# Exploring substitutions in a minibinder for a DUF1937 protein

The target was a DUF1937 domain-containing protein from unclassified Lentisphaerota.

Target sequence: MIYLASPYSDPDLMVRQQRFLMVCREAANLMRQGEMVYSPIAHGHCISRCGLPFDADYWDAHSRLMLARCESLAVVRLPGWETSVGVQREIEMAKTMGIPIRHVAPRENAPAGAEA

Starting minibinder: MSRSARRSRRRRRRRLLRWLRTMERLSREFIERAARARGASPETLEEALRQLEEYFAFLRAFVRARYA

Backbone model:
Amino acid sequence: MIYLASPYSDPDLMVRQQRFLMVCREAANLMRQGEMVYSPIAHGHCISRCGLPFDADYWDAHSRLMLARCESLAVVRLPGWETSVGVQREIEMAKTMGIPIRHVAPRENAPAGAEA
Amino acid sequence: MSRSARRSRRRRRRRLLRWLRTMERLSREFIERAARARGASPETLEEALRQLEEYFAFLRAFVRARYA
């Protein structure tokens, strides 16, 4: 199982929603290729909207628990990945655990017109 | 598909489903403990656990379909 790190946090819910959809698409692409991925954003986005009294430190602790069970960390290079505090924290967690880190390019999805 | 390839696919499927069960259990226990410690309402916790179950149900369905 691969931990798929991606940017998420933003004050604007619309930005968070777009980042959620983008990583879900990338996760699905990787899984179709035979790689099983765990995305903390695909997992946590809807949960985070339930009104639980959890802060960023809580979600970091949860992510540490999940990452410790994964074989590797993959950083998908979605817009904002370079400056994402969350992604940088996950990279540091993986380094501390001795978990391999790699980067993946996001898949370009051709418009449906490419099939016409 | 050869008999050997089918056995390998079934072993991968079982391993992945066991891994997903373990991950879901760990996440559930962590969320429950933290929510109770922070005084979350039972209704809020129940909804969060439902969302967690839906995510892992999706992953299990994908594994079953991909490694059928």

All structures and binding effects here were computed, not measured, and may be mistaken.

## 1. F62→T

With F62→T, the modelled interaction got weaker. The phenylalanine, on the binder's second helix, had rested against the target's M31 and M36, whereas threonine only grazed M31. Methionines pair well with aromatic rings, and a short, polar side chain probably left them poorly covered.

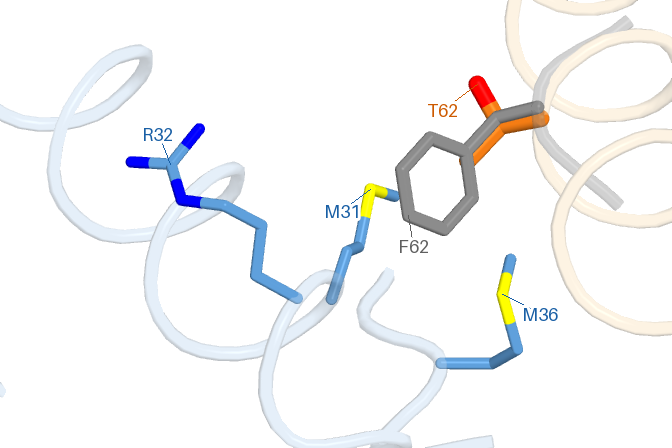
F62→T beside the target's M31, R32 and M36, with the old side chain gray, the new one orange and target residues blue. The close-ups each come from a single predicted structure, whose polar contacts are dashed; a bond that most other predictions lack is treated as absent in the text.

## 2. S27→W

S27→W made the modelled interaction much weaker. On the binder's first helix, serine had hydrogen-bonded to the target's H62 and touched M66. The mutant could not be placed reliably, perhaps because tryptophan lacked both the hydroxyl and the room to fit.

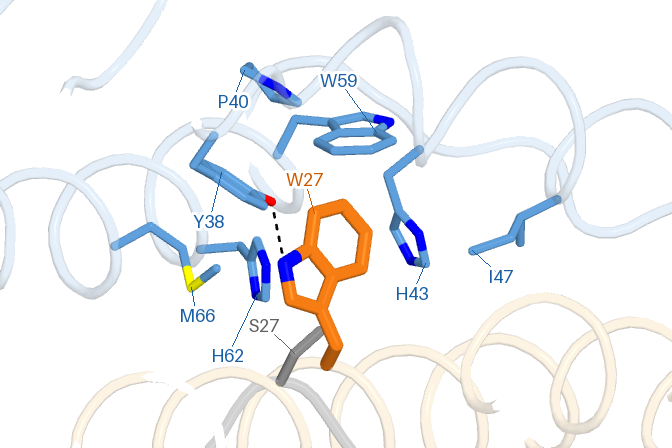
S27→W with the target's H62, M66 and nearby residues.

## 3. L26→A and I31→F

Together, L26→A and I31→F strengthened the modelled interaction, and this mutant became the running best. Both sit on the first helix. Isoleucine had only brushed the target, while phenylalanine settled against its I47, L52, F54, W59 and H62, a largely hydrophobic pocket suited to a ring.

Alanine kept leucine's contacts with the target's L65 and R69. Elsewhere, binder F56 reached target H43, and binder A35 lost target F54. A better-filled pocket is a plausible explanation, but this mutant could not separate the two substitutions.

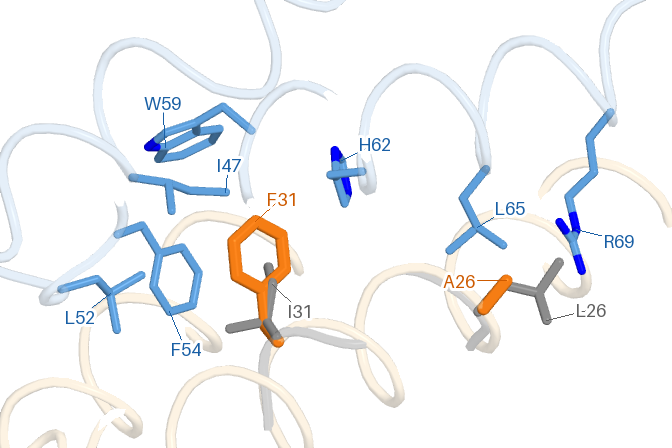
I31→F and L26→A among the target's I47, L52, F54, W59, H62, L65 and R69.

## 4. T44→V

The modelled interaction was essentially unchanged by T44→V, so threonine stayed. These similarly shaped side chains both lay against the target's G51 and L52, suggesting that the hydroxyl mattered little at this spot on the second helix.

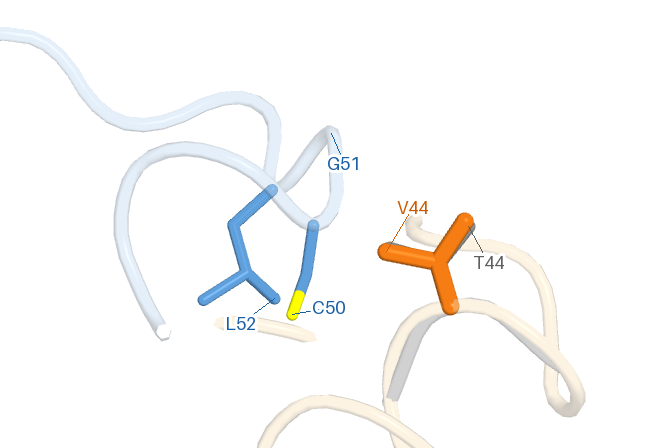
T44→V next to the target's C50, G51 and L52.

## 5. S27→H

S27→H sharply weakened the modelled interaction, leaving no dependable binding arrangement. Histidine can form hydrogen bonds, but its ring probably could not stand in for a small hydroxyl beside the target's H62 and M66.

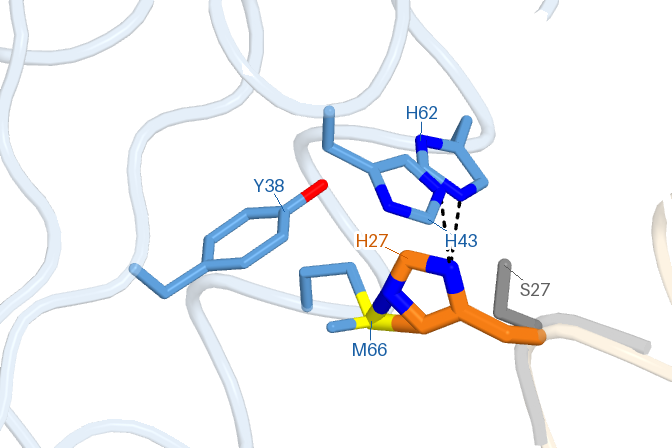
S27→H near the target's Y38, H43, H62 and M66.

## 6. Q51→L

After Q51→L, the modelled interaction was stronger, and the substitution joined the running best. Glutamine, on the second helix, had touched the target's C46. Leucine kept that contact and added I47, and its nonpolar tip likely suited this greasy patch better than an amide.

Other contacts shifted too: binder T44 replaced A48 against target C50, and binder A26 lost target L65.

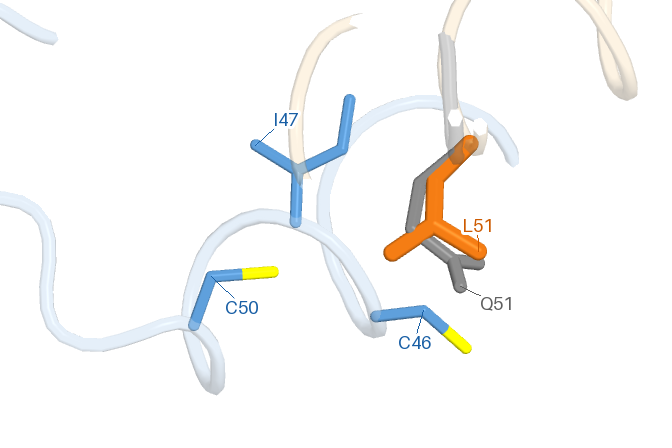
Q51→L facing the target's C46, I47 and C50.

## 7. F62→L

F62→L left the modelled interaction far weaker, with no trustworthy placement on the target. Since neither threonine nor leucine matched phenylalanine, the target's M31 and M36 may prefer a broad ring. The contacts did not reveal why leucine fared worse than threonine.

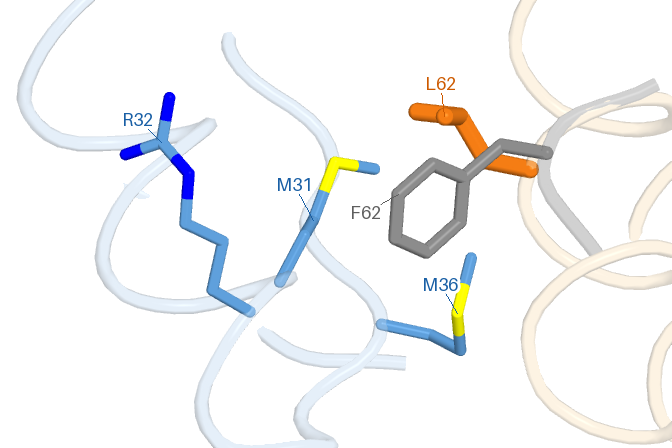
F62→L alongside the target's M31, R32 and M36.

## 8. F56→N

The substitution F56→N greatly weakened the modelled interaction. The second-helix phenylalanine had leaned on the target's Y38 and H43, both aromatic. Asparagine offers much less nonpolar surface, which may be why the mutant had no convincing bound structure.

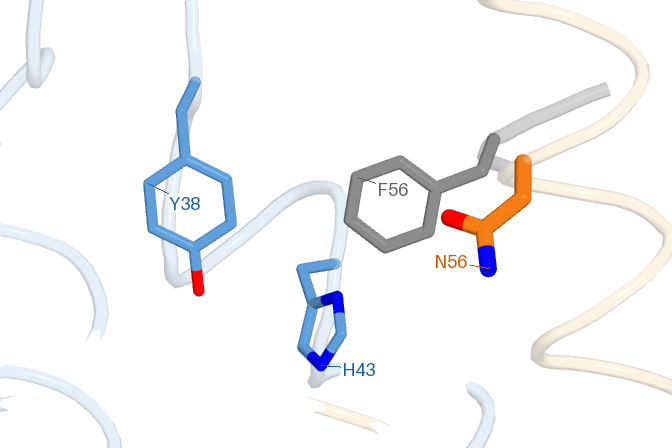
F56→N by the target's Y38 and H43.

## 9. E47→M

With E47→M on the second helix, the modelled interaction became much weaker. Both glutamate and methionine touched the target's C50, so the contacts did not explain the drop. The lost charge may have mattered in some less direct way.

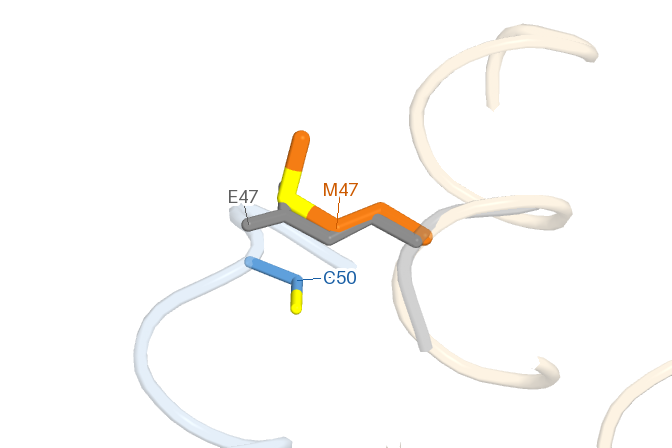
E47→M beside the target's C50.

## 10. F30→Q

F30→Q produced a far weaker modelled interaction. From the first helix, phenylalanine had spanned the target's Y58, A61, H62 and L65. Glutamine lost A61 and put a polar amide on a surface that probably favors a ring.

The changes spread. Despite new contacts elsewhere, binder F31 lost target W59, and binder R38 lost its hydrogen bond to the target's P53 backbone and its contact with Y58.

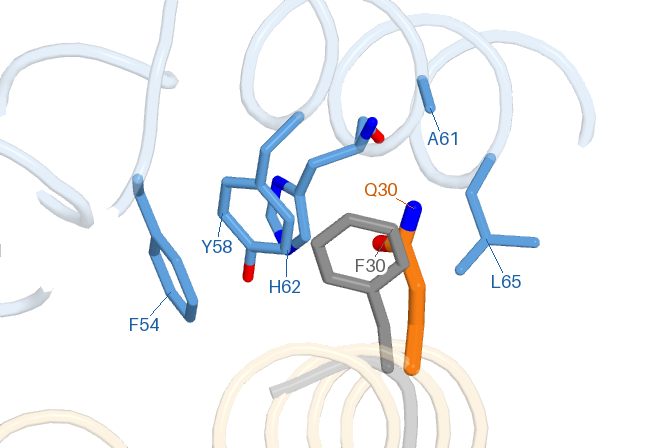
F30→Q against the target's F54, Y58, A61, H62 and L65.

## 11. A26→L

Restoring leucine through A26→L weakened the modelled interaction considerably. Alanine had touched the target's R69, and leucine added L65. Other contacts rearranged, with some gained but with binder L16, R38 and T44 losing target M1, Y58 and G51, respectively.

The larger side chain may have altered how the helices sat. This supported alanine in the running best, though it did not establish what phenylalanine at 31 contributed.

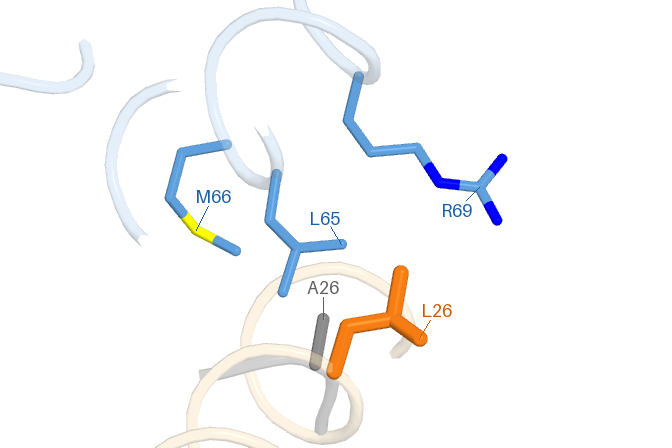
A26→L near the target's L65, M66 and R69.

## 12. F30→D

The modelled interaction grew much weaker with F30→D, and the binder's position became uncertain. Like glutamine, aspartate removed the ring covering the target's Y58, A61, H62 and L65. Burying its charge there would probably carry a further cost.

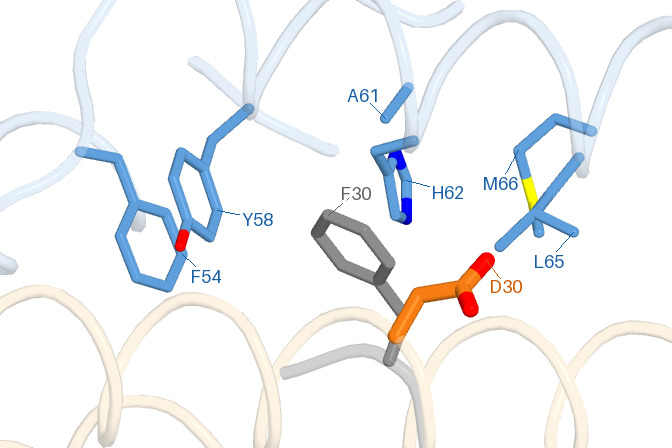
F30→D, overlaid on the earlier design's pose, with the target's Y58, A61, H62 and L65.

## 13. M23→E

M23→E caused a steep weakening of the modelled interaction, and no reliable complex emerged. The first-helix methionine had nestled against the target's Y38, M66 and R69. Glutamate could in principle pair with that arginine, but the site seemed to favor a flexible, nonpolar chain.

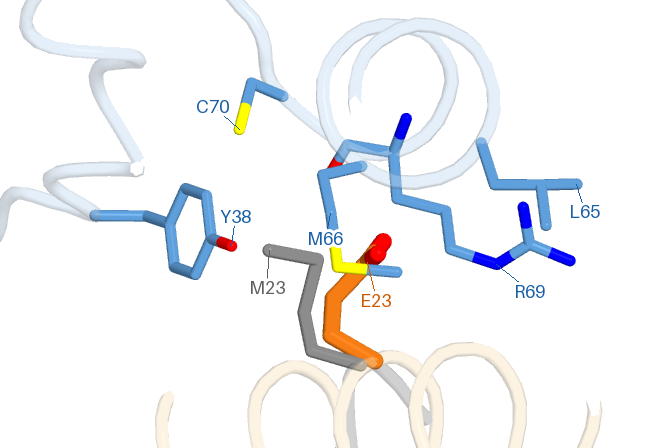
M23→E, overlaid on the earlier design's pose, with the target's Y38, M66 and R69.

## 14. R38→Y

R38→Y weakened the modelled interaction. Near the end of the first helix, arginine had touched the target's P53, F54 and Y58 while hydrogen-bonding to the P53 backbone. Tyrosine kept the surface contacts but not the hydrogen bond, the likeliest reason for the decline.

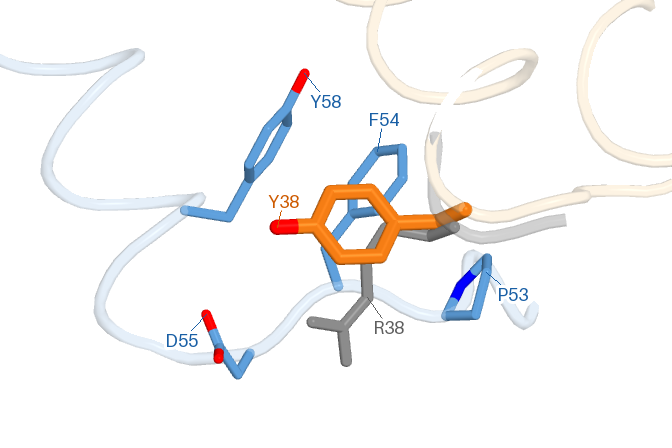
R38→Y with the target's P53, F54, D55 and Y58.

## 15. S27→L and L52→P

Combining S27→L with L52→P made the modelled interaction far weaker, without a credible docked structure. Leucine at 27 removed the hydroxyl that had bonded to the target's H62. Proline replaced a leucine touching the target's H43 and could have distorted the second helix. Either might have been responsible.

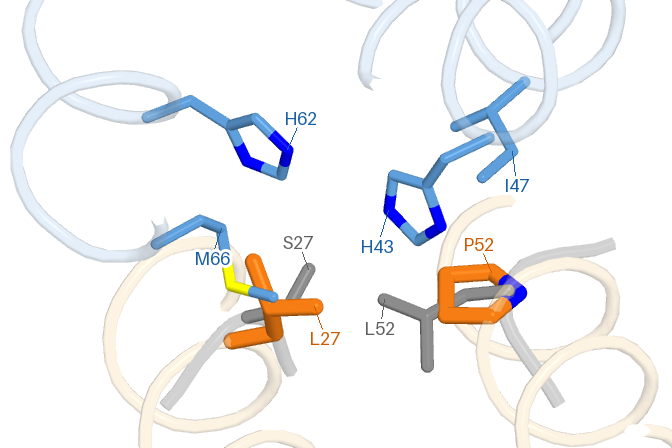
S27→L and L52→P among the target's H43, I47, H62 and M66.

## 16. S27→L

On its own, S27→L also gave a much weaker modelled interaction and an unresolved placement. It was therefore enough to account for the previous result, leaving proline's effect unknown. Tryptophan, histidine and leucine all pointed to a tight space by the target's H62 and M66, suited to serine's size and hydroxyl.

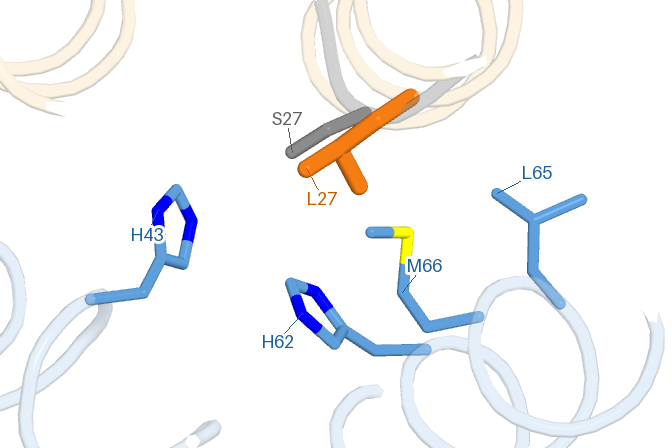
S27→L close to the target's H43, H62, L65 and M66.

## 17. L52→S

The modelled interaction got stronger with L52→S, making this mutant the running best. Leucine had simply rested against the target's H43, while serine hydrogen-bonded to it, probably making better use of histidine's polar ring nitrogens. On the binder's other helix, W19 gained contact with target M36, and M23 with target C70.

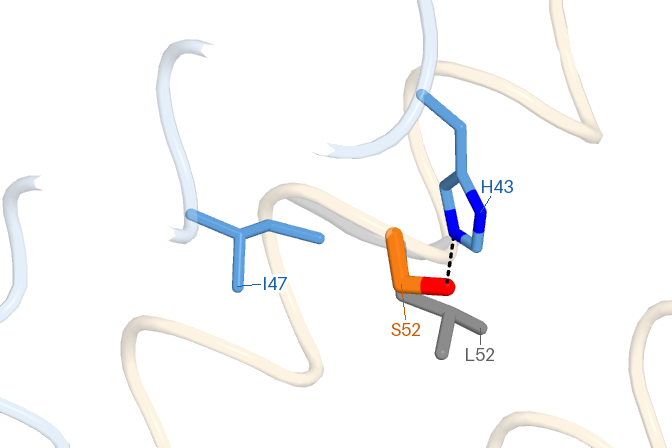
L52→S beside the target's H43 and I47.

## What this target wants from a binder

The best design overall carried L26→A, I31→F, Q51→L and L52→S. Its complex was confidently predicted, and its modelled interaction was far stronger than the starting design's.

Final sequence: MSRSARRSRRRRRRRLLRWLRTMERASREFFERAARARGASPETLEEALRLSEEYFAFLRAFVRARYA

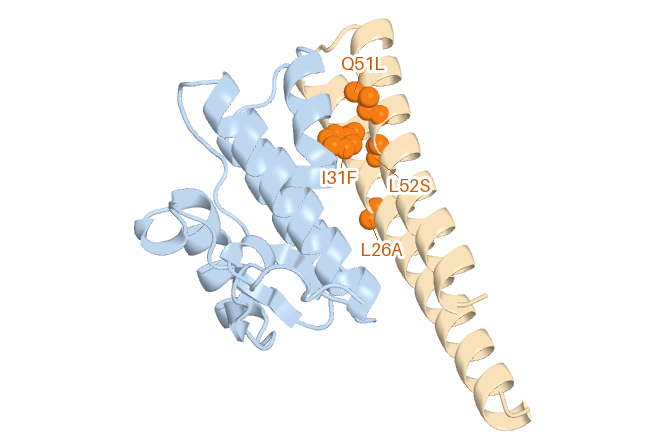
The whole final complex, with the target pale blue, the binder pale orange and side chains that differ from the start as orange spheres.

The predictions favored a broad nonpolar face across both binder helices. Aromatic rings suited binder position 30 against target Y58 and L65, position 56 against Y38 and H43, and position 62 against M31 and M36. Binder M23 and L51 supplied further hydrophobic contact. Binder F31 filled a pocket but was never tested alone, and W19 and Y55 made extensive contacts but were never varied.

Within that face, the predictions favored well-placed hydrogen bonds: small serines at binder positions 27 and 52 for the target's H62 and H43, and arginine at 38 for its P53 backbone. They also preferred alanine to leucine at 26 and glutamate to methionine at 47, while 44 accepted threonine or valine.

They argued against bulk at binder positions 26 and 27, polar replacements at 23, 30 and 56, and losing the ring at 62 or the arginine at 38.